# Tuning a nanobody against a Nocardioides Hpt domain

The target was an Hpt domain-containing protein from Nocardioides, possibly just one domain of it. The site was a largely helical surface mixing hydrophobic, polar and charged side chains.

Target sequence: MTAIPGGTSAVDTAVLDDLGRQLGAREEAEEILQMLLDSLEERLRALLQAERDGDAEVLRRVAHSLRSTSYQMGSVVLAGAAGRVEQGQADAESVLPVARAAEAEWRAWLAG

Starting nanobody (VHH, 119 residues): QVQLQESGGGLVQAGGSLRLSCAASGISIEGFILAWYRQTPGKQRERIAIIANDGSTRYVDSVKGRFTISRDDAKNTMYLQMNSLIPEDTAVYYCNLIRIGGRDSEPFWGRGTQVTVSS

The predicted pose of the binder on its target:
């Protein structure tokens, strides 16, 4: 039987589970993820502002940081969206739907 | 292969300051979350500060406002500025690179540097 999975998750939570195992407690991974989530809205705001300001250097730097952080937290999809902005292939607003999906999945992992 | 080397520890009077450095070789620190831990005799190693590649930081309550973690990816080095030191800060301090998102995710530890705070 060949099944095509339903829609792709924005977050691979196995990455977060593995981090908890490496650190010796889920609580340690929760702390790191919460730190990064607390800053996510500010990073998204900074990305949009840099685009509005026409500041290509800042835009690339913020997009690069978002790409790296998203990958570390298990979101290849969000990292990909940020990477397209970094490379000048998409506007900053293109990140928002993916970021909201990833945020919801990250918060669900934290809750449970 | 990978080597982390802490420096800057020593003996200091209460109220004093120290700046710890952690230089990495054999690996770039770019792309890692960086952390400082400390360990007192008879206790488990405690993570006291972390910094992500985007500059986001977190501190345990006991050092918040007194310690500042920073990173300089171009120099492949991280730092811990420790101000207003108290005897309870006496410990061996370790730096650590935290890898997320890899199947081969073994942590990288430094060798440690002793900090002793006298009354």
């Amino acid at each position: 039987m060949t099944a095509i999975p339903g829609g792709t998750s924005a977050v691979d939570t196995a990455v977060l589970d593995d981090l908890g195992r490496q650190l010796g407690a889920r609580e340690e991974a929760e702390e790191i993820l919460q730190m990064l989530l607390d800053s996510l809205e500010e990073r998204l705001r900074a990305l949009l502002q840099a685009e509005r300001d026409g500041d290509a250097e800042v835009l690339r730097r913020v997009a690069h940081s978002l790409r790296s952080t998203s990958y570390q937290m298990g979101s290849v999809v969000l990292a990909g969206a940020a990477g397209r902005v970094e490379q000048g292939q998409a506007d900053a607003e293109s990140v928002l739907p993916v970021a909201r999906a990833a945020e919801a999945e990250w918060r669900a992992w934290l809750a449970g | 292969q990978v080597q982390l080397q802490e420096s800057g520890g020593g003996l200091v009077q209460a109220g004093g300051s120290l700046r710890l450095s952690c230089a990495a070789s054999g690996i770039s620190i770019e792309g890692f979350i960086l952390a400082w831990y400390r360990q007192t005799p008879g206790k488990q190693r405690e993570r006291i500060a972390i910094i992500a590649n985007d500059g986001s930081t977190r501190y345990v309550d006991s050092v918040k406002g007194r310690f500042t973690i920073s990173r300089d990816d171009a120099k492949n080095t991280m730092y811990l500025q420790m101000n207003s030191l108290i005897p309870e800060d006496t410990a061996v301090y370790y730096c650590n690179l935290i890898r997320i998102g890899g199947r081969d995710s073994e942590p990288f530890w430094g060798r440690g540097t002793q900090v002793t705070v006298s009354s």

All structures and effects here were computed, and none was checked in the lab. Numbering runs sequentially along each chain rather than following an antibody scheme. Mutations were always in the nanobody, and each design was built on and compared with the best so far, called the template.

## 1. F32Y

F32Y in CDR1 was expected to leave affinity about the same. The phenylalanine only grazed target Q72, and so did the tyrosine, whose extra hydroxyl found no hydrogen-bonding partner on the target.

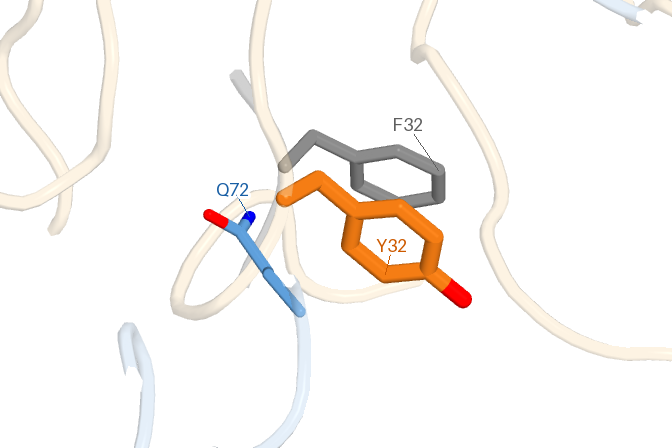
F32Y near target Q72, with the old side chain gray, the new one orange and target residues blue, as in all close-ups. The close-ups each come from a single predicted structure, whose polar contacts are dashed; some don't hold up in repeat predictions, and the text doesn't count them.

## 2. N53D

Predicted affinity hardly moved with N53D in CDR2. Aspartate, similar in shape to asparagine, kept the hydrogen bonds to target S68 and T69, whose hydroxyls can donate to either side chain. Extra packing elsewhere brought no clear benefit.

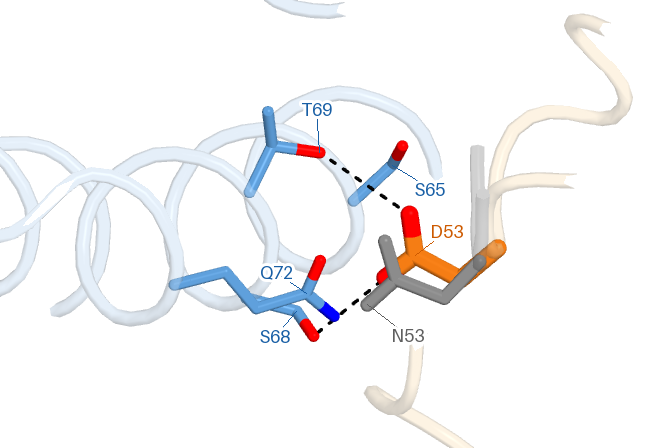
N53D with target S65, S68, T69 and Q72.

## 3. N53D and S105T

Pairing N53D with S105T in CDR3 was also expected to be neutral. This time D53 only brushed target S68, T69 and Q72, while position 105 lost its faint contact with target Q22. Neither interaction seemed essential to this template.

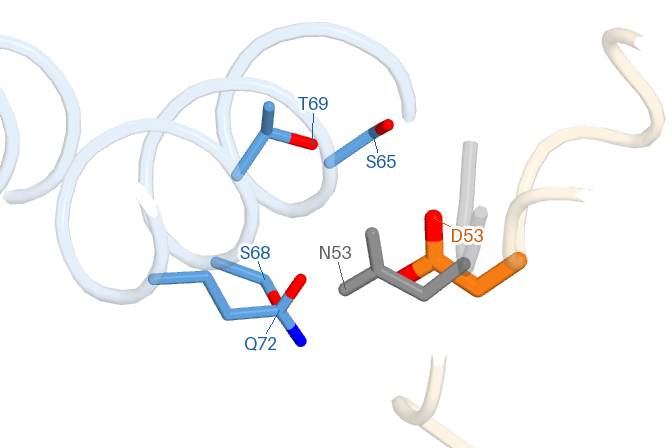
N53D with target S65, S68, T69 and Q72.

## 4. F32H

F32H made no appreciable difference to predicted affinity. The smaller, more polar ring still just skimmed target Q72. With three different rings performing alike, this CDR1 position looked peripheral.

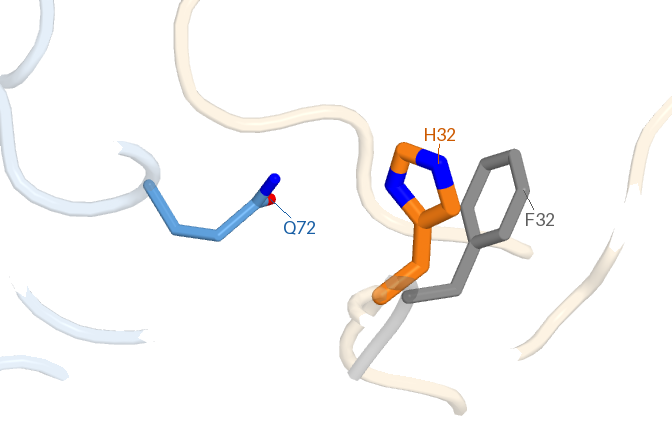
F32H beside target Q72.

## 5. D54S and S105T

D54S in CDR2, together with S105T, was expected to reduce affinity. No reliable pose emerged, so the new contacts were unknown. The nanobody's D54 had packed against target R43 and formed a salt bridge that serine cannot make. Since S105T had been tolerated in design 3, losing that charge was the likelier cause.

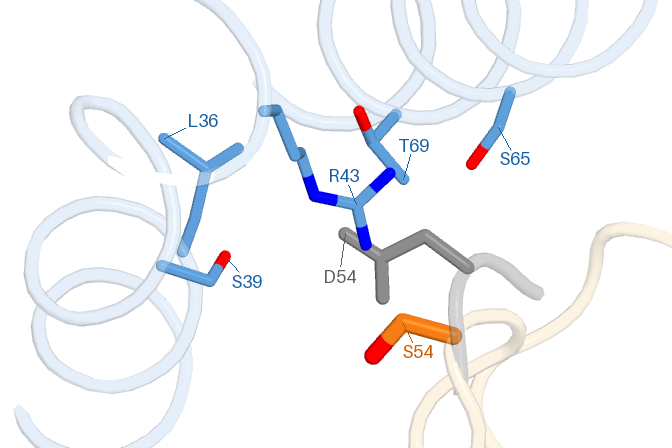
D54S with target L36, S39, R43, S65 and T69.

## 6. E30Q and R99T

The combination of E30Q in CDR1 and R99T in CDR3 was expected to reduce affinity. In the template, E30 lay at the edge of target H64, and R99 lightly touched target L19 and Q22. Both mutations removed a charge, but those faint contacts did not explain the loss, and the variant could not be placed with confidence.

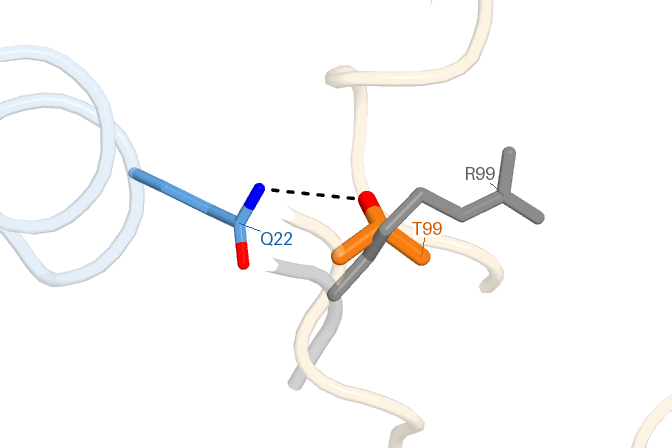
R99T near target Q22.

## 7. S56T and I100M

With S56T in CDR2 and I100M in CDR3, affinity was expected to stay roughly level. T56 kept serine's packing on target M35 but dropped its hydrogen bond to target S39. The flexible methionine sat against target L19 and Q72, as isoleucine had, trading one hydrophobic side chain for another.

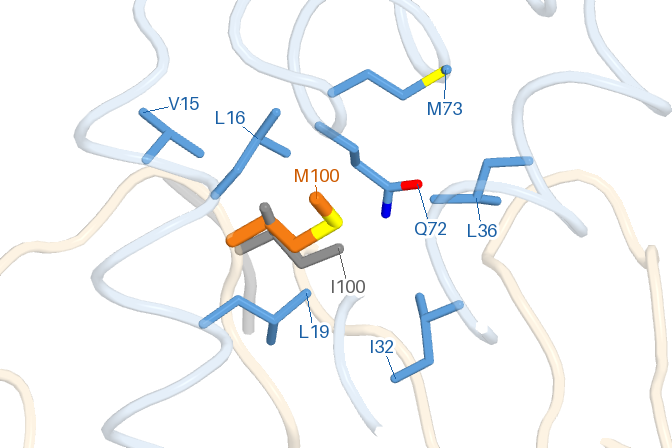
I100M with target V15, L16, L19, I32, L36, Q72 and M73.

## 8. A52Y and T57S

A52Y and T57S, both in CDR2, were expected to reduce affinity sharply. A52 had been just within reach of target M35 and L36, and T57 of target M35. A large, rigid ring may not have fitted where alanine sat, although there was no dependable pose to confirm this and T57S could have contributed.

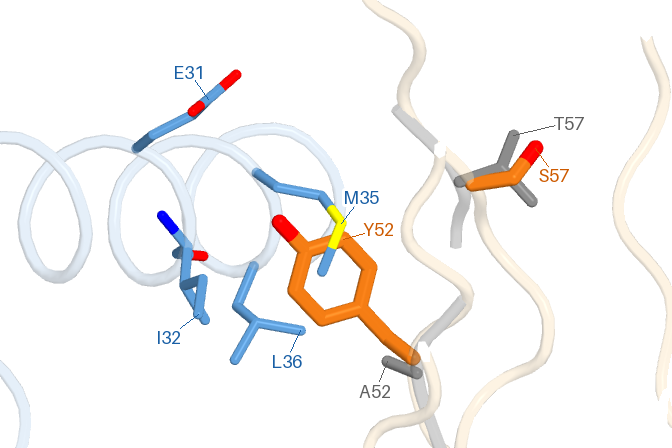
A52Y and T57S laid onto the earlier design's pose, with target E31, I32, M35 and L36.

## 9. D54T and R58H

Predicted affinity fell with the CDR2 pair D54T and R58H. The template had salt bridges from D54 to target R43 and from R58 to target D38, with R58 also resting on target Q34 and M35. Threonine is uncharged and histidine mostly so, which probably cost both bridges, but the variant's pose was too uncertain to tell.

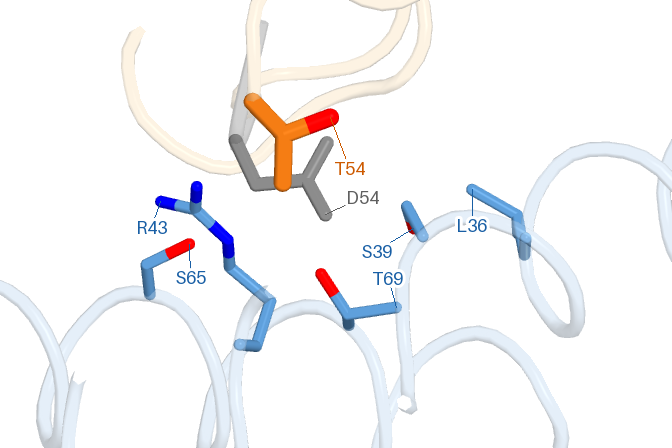
D54T with target L36, S39, R43, S65 and T69.

## 10. I100M and G101N

The CDR3 pair I100M and G101N was expected to enhance affinity. M100 kept the packing on target L19 and Q72 and added target L36. Glycine 101 had only skirted target V15, Y71 and Q72, whereas asparagine packed against them and hydrogen-bonded to the Y71 backbone.

Adding a side chain at 101 plausibly helped, given the neutral result with I100M in design 7, but neither mutation was tried alone. Both entered the template.

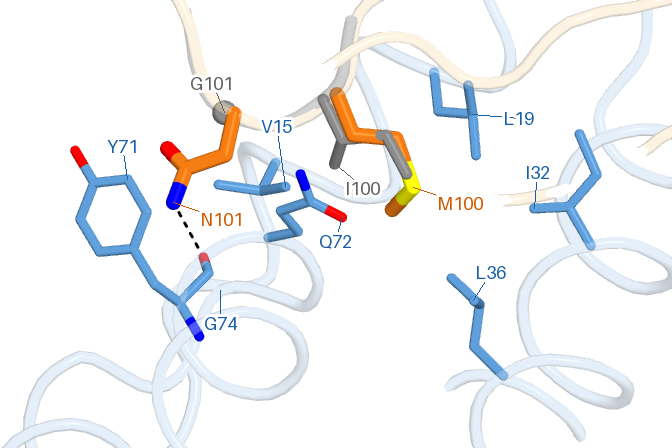
I100M and G101N with target V15, L19, I32, L36, Y71, Q72 and G74.

## 11. I50T

On its own, I50T in CDR2 was expected to enhance affinity. Threonine still packed on target M35. Framework residue R47 now leaned on target I32, while the nanobody's S56 lost its contacts with target M35 and S39. The smaller, more polar side chain may have let the surfaces settle differently, though the contacts gave no clear explanation. T50 was carried forward.

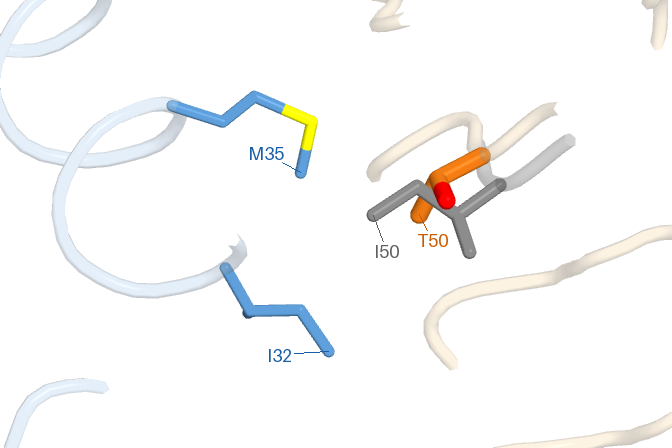
I50T beside target I32 and M35.

## 12. I98Y and R99K

Introducing I98Y and R99K into CDR3 was expected to reduce affinity. Y98 retained isoleucine's packing on target L23 and I32 and also reached target L19. Position 99, previously in light contact, gained a backbone-mediated hydrogen bond to target Q22. These additions did not explain the loss, though a bulky polar ring might have suited this aliphatic patch poorly.

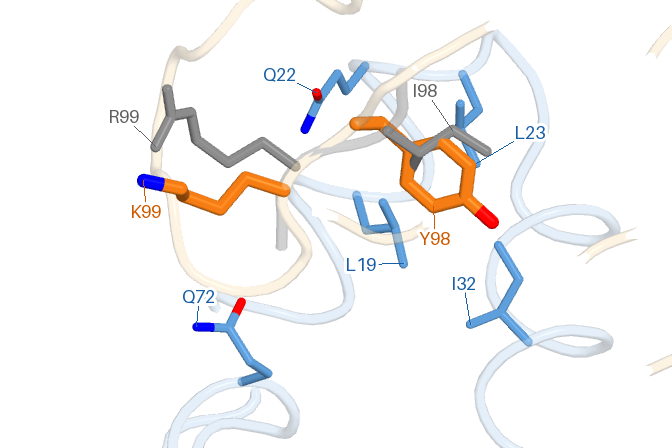
I98Y and R99K with target L19, Q22, L23, I32 and Q72.

## 13. T50L and D54N

T50L with D54N was expected to reduce affinity. L50 added target I32 to its contact with target M35, and the nanobody's R47 came off I32. N54 preserved aspartate's packing on target R43 and its hydrogen bonds to target S39 and R43, but lost the salt bridge. That again pointed to the charge at 54, although restoring bulk at 50 may also have undone the gain from design 11.

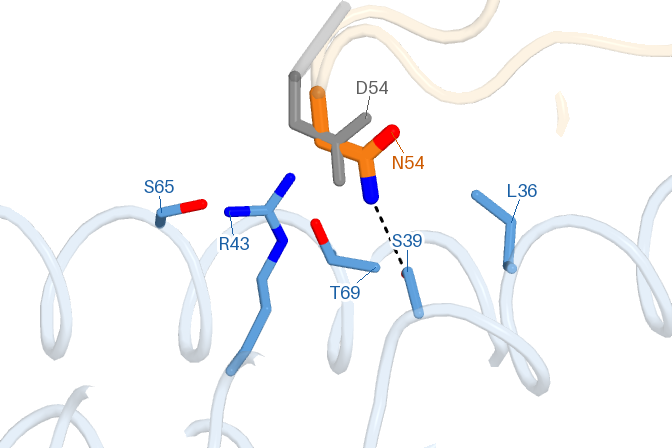
D54N with target L36, S39, R43, S65 and T69.

## 14. R58Y and D104S

R58Y in CDR2 and D104S in CDR3 were together expected to enhance affinity. In this template R58 packed on target M35 without its original salt bridge. Tyrosine covered target E31 as well as M35, and aromatic rings often pair well with methionine. The nanobody's D54 also gained a hydrogen bond to target T69.

Position 104 had no stable target contact before or after, making Y58 the likelier contributor, though it was not isolated. Both mutations joined the template.

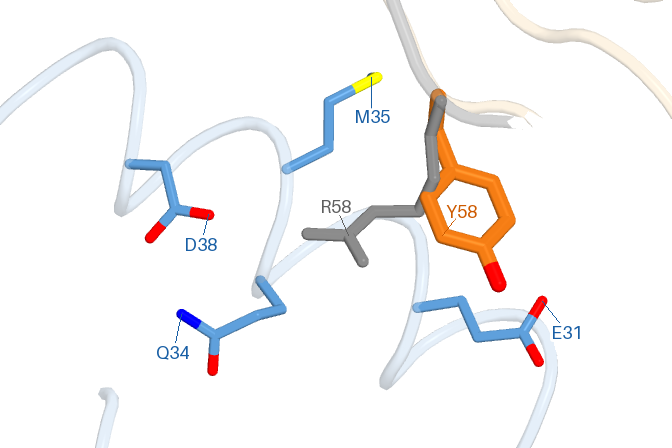
R58Y with target E31, Q34, M35 and D38.

## 15. N53D and R103Y

Affinity was expected to drop with N53D plus R103Y in CDR3. Position 53 hydrogen-bonded to target Q72 with either side chain, and neither residue at 103 held a steady target contact. The nanobody's S56 even regained target M35 and S39. The contacts left the decline unexplained, but both mutations made the binder more negative against an acidic target.

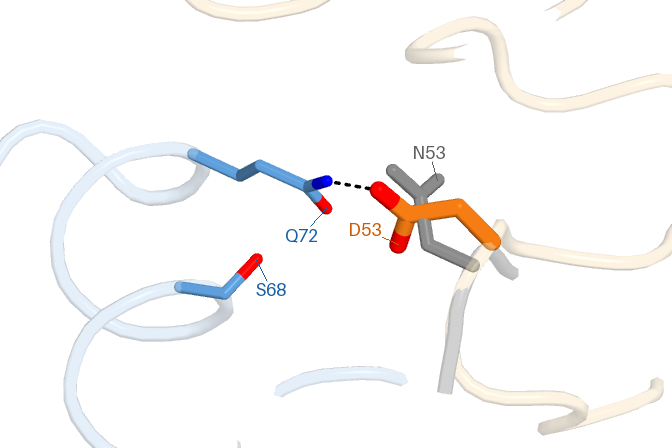
N53D with target S68 and Q72.

## 16. N53D and S105A

Combining N53D with S105A was expected to reduce affinity. The pose shifted, and D53 exchanged target Q72 for a salt bridge to target R43 and contacts with target S65. Unlike serine, A105 engaged the target, packing on L19 and making a backbone-mediated hydrogen bond to D18.

Meanwhile, the nanobody's D54 lost hydrogen bonds to target R43 and T69, and its I98 moved from target I32 to L19. The adjacent aspartates may have competed for R43 in this pose, a cost not evident on the starting template.

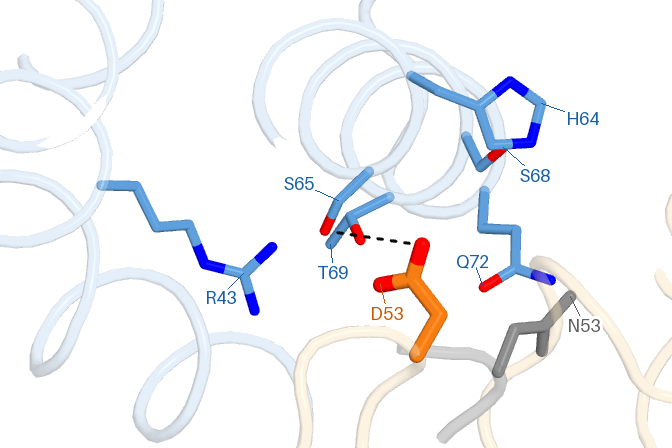
N53D with target R43, H64, S65, S68, T69 and Q72.

## 17. A52L and S105A

A52L together with S105A was expected to enhance affinity. The pose shifted, with L52 packing on target M35, which alanine had only brushed. A105 went from serine's lack of steady contact to packing on target L19 and Q22, plus a backbone-mediated hydrogen bond to target D18.

The nanobody's E30, Y37 and N53 gained hydrogen bonds to target H64, E28 and R43, respectively, while its R47 and D54 gave some up. Leucine perhaps filled space that the tyrosine of design 8 overfilled. S105A had also appeared in the less favorable design 16, so the gain belonged to the pair, and both were kept.

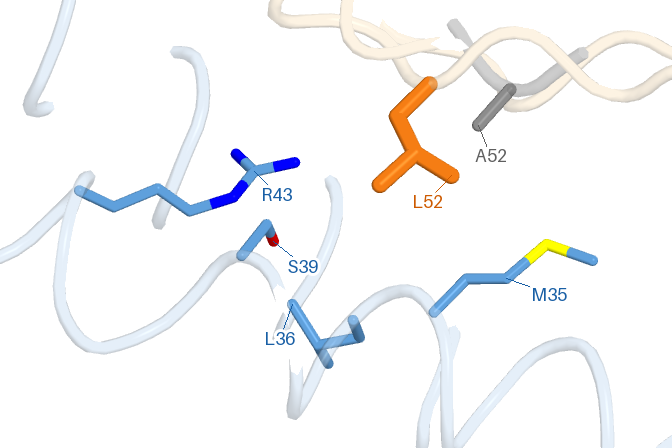
A52L with target M35, L36, S39 and R43.

## 18. E30D and A105G

E30D with A105G was expected to reduce affinity greatly. The shorter D30 lost the hydrogen bond to target H64. G105 lost the contacts with target D18 and L19 and only grazed target Q22. The nanobody's Y37 and N53 also lost their hydrogen bonds to target E28 and R43. Shorter reach in CDR1 and a more flexible CDR3 could each have loosened the interface.

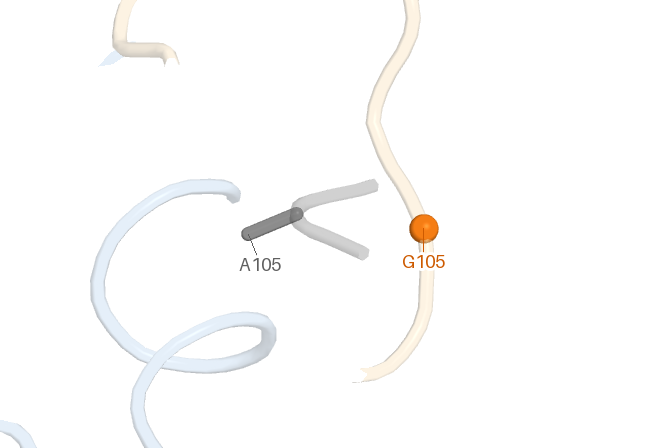
A105G, with the old binder laid onto the new pose and no target residue close enough to draw.

## What the predictions favored

Design 17 was the best overall, carrying I50T, A52L, R58Y, I100M, G101N, D104S and S105A. It had a confidently modelled interface and was expected to have much higher affinity than the starting nanobody.

Final sequence: QVQLQESGGGLVQAGGSLRLSCAASGISIEGFILAWYRQTPGKQRERIATILNDGSTYYVDSVKGRFTISRDDAKNTMYLQMNSLIPEDTAVYYCNLIRMNGRSAEPFWGRGTQVTVSS

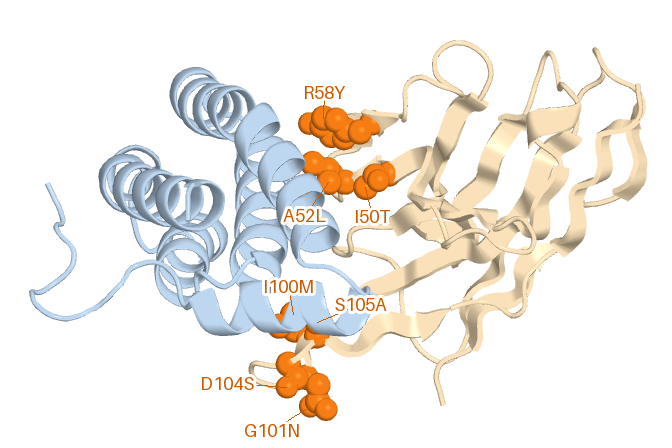
The whole final complex, with the target pale blue, the binder pale orange and side chains that differ from the start as orange spheres.

The predictions favored surrounding target M35 with a small threonine at 50, a leucine at 52 and an aromatic ring at 58. In CDR3, nonpolar side chains carried the packing: I98 on target L19 and L23, M100 on target Y71 and Q72, and A105 on target L19 and Q22. N101 was retained but was no longer among the main contacts.

Around that packing, the models favored complementary charges, with D54 against target R43, R47 against target E28 and E31, and R103 against target D12. Neutral N53 hydrogen-bonded to target R43, S65 and T69, and the long E30 side chain reached target H64.

Every design that removed the charge at 54 was predicted to bind less well. Other things to avoid were tyrosine at 52 or 98, leucine at 50, replacing E30 or R99, glycine at 105 and, on the later template, aspartate at 53. Each of those setbacks involved a second mutation, so the warnings apply most firmly to the combinations tried.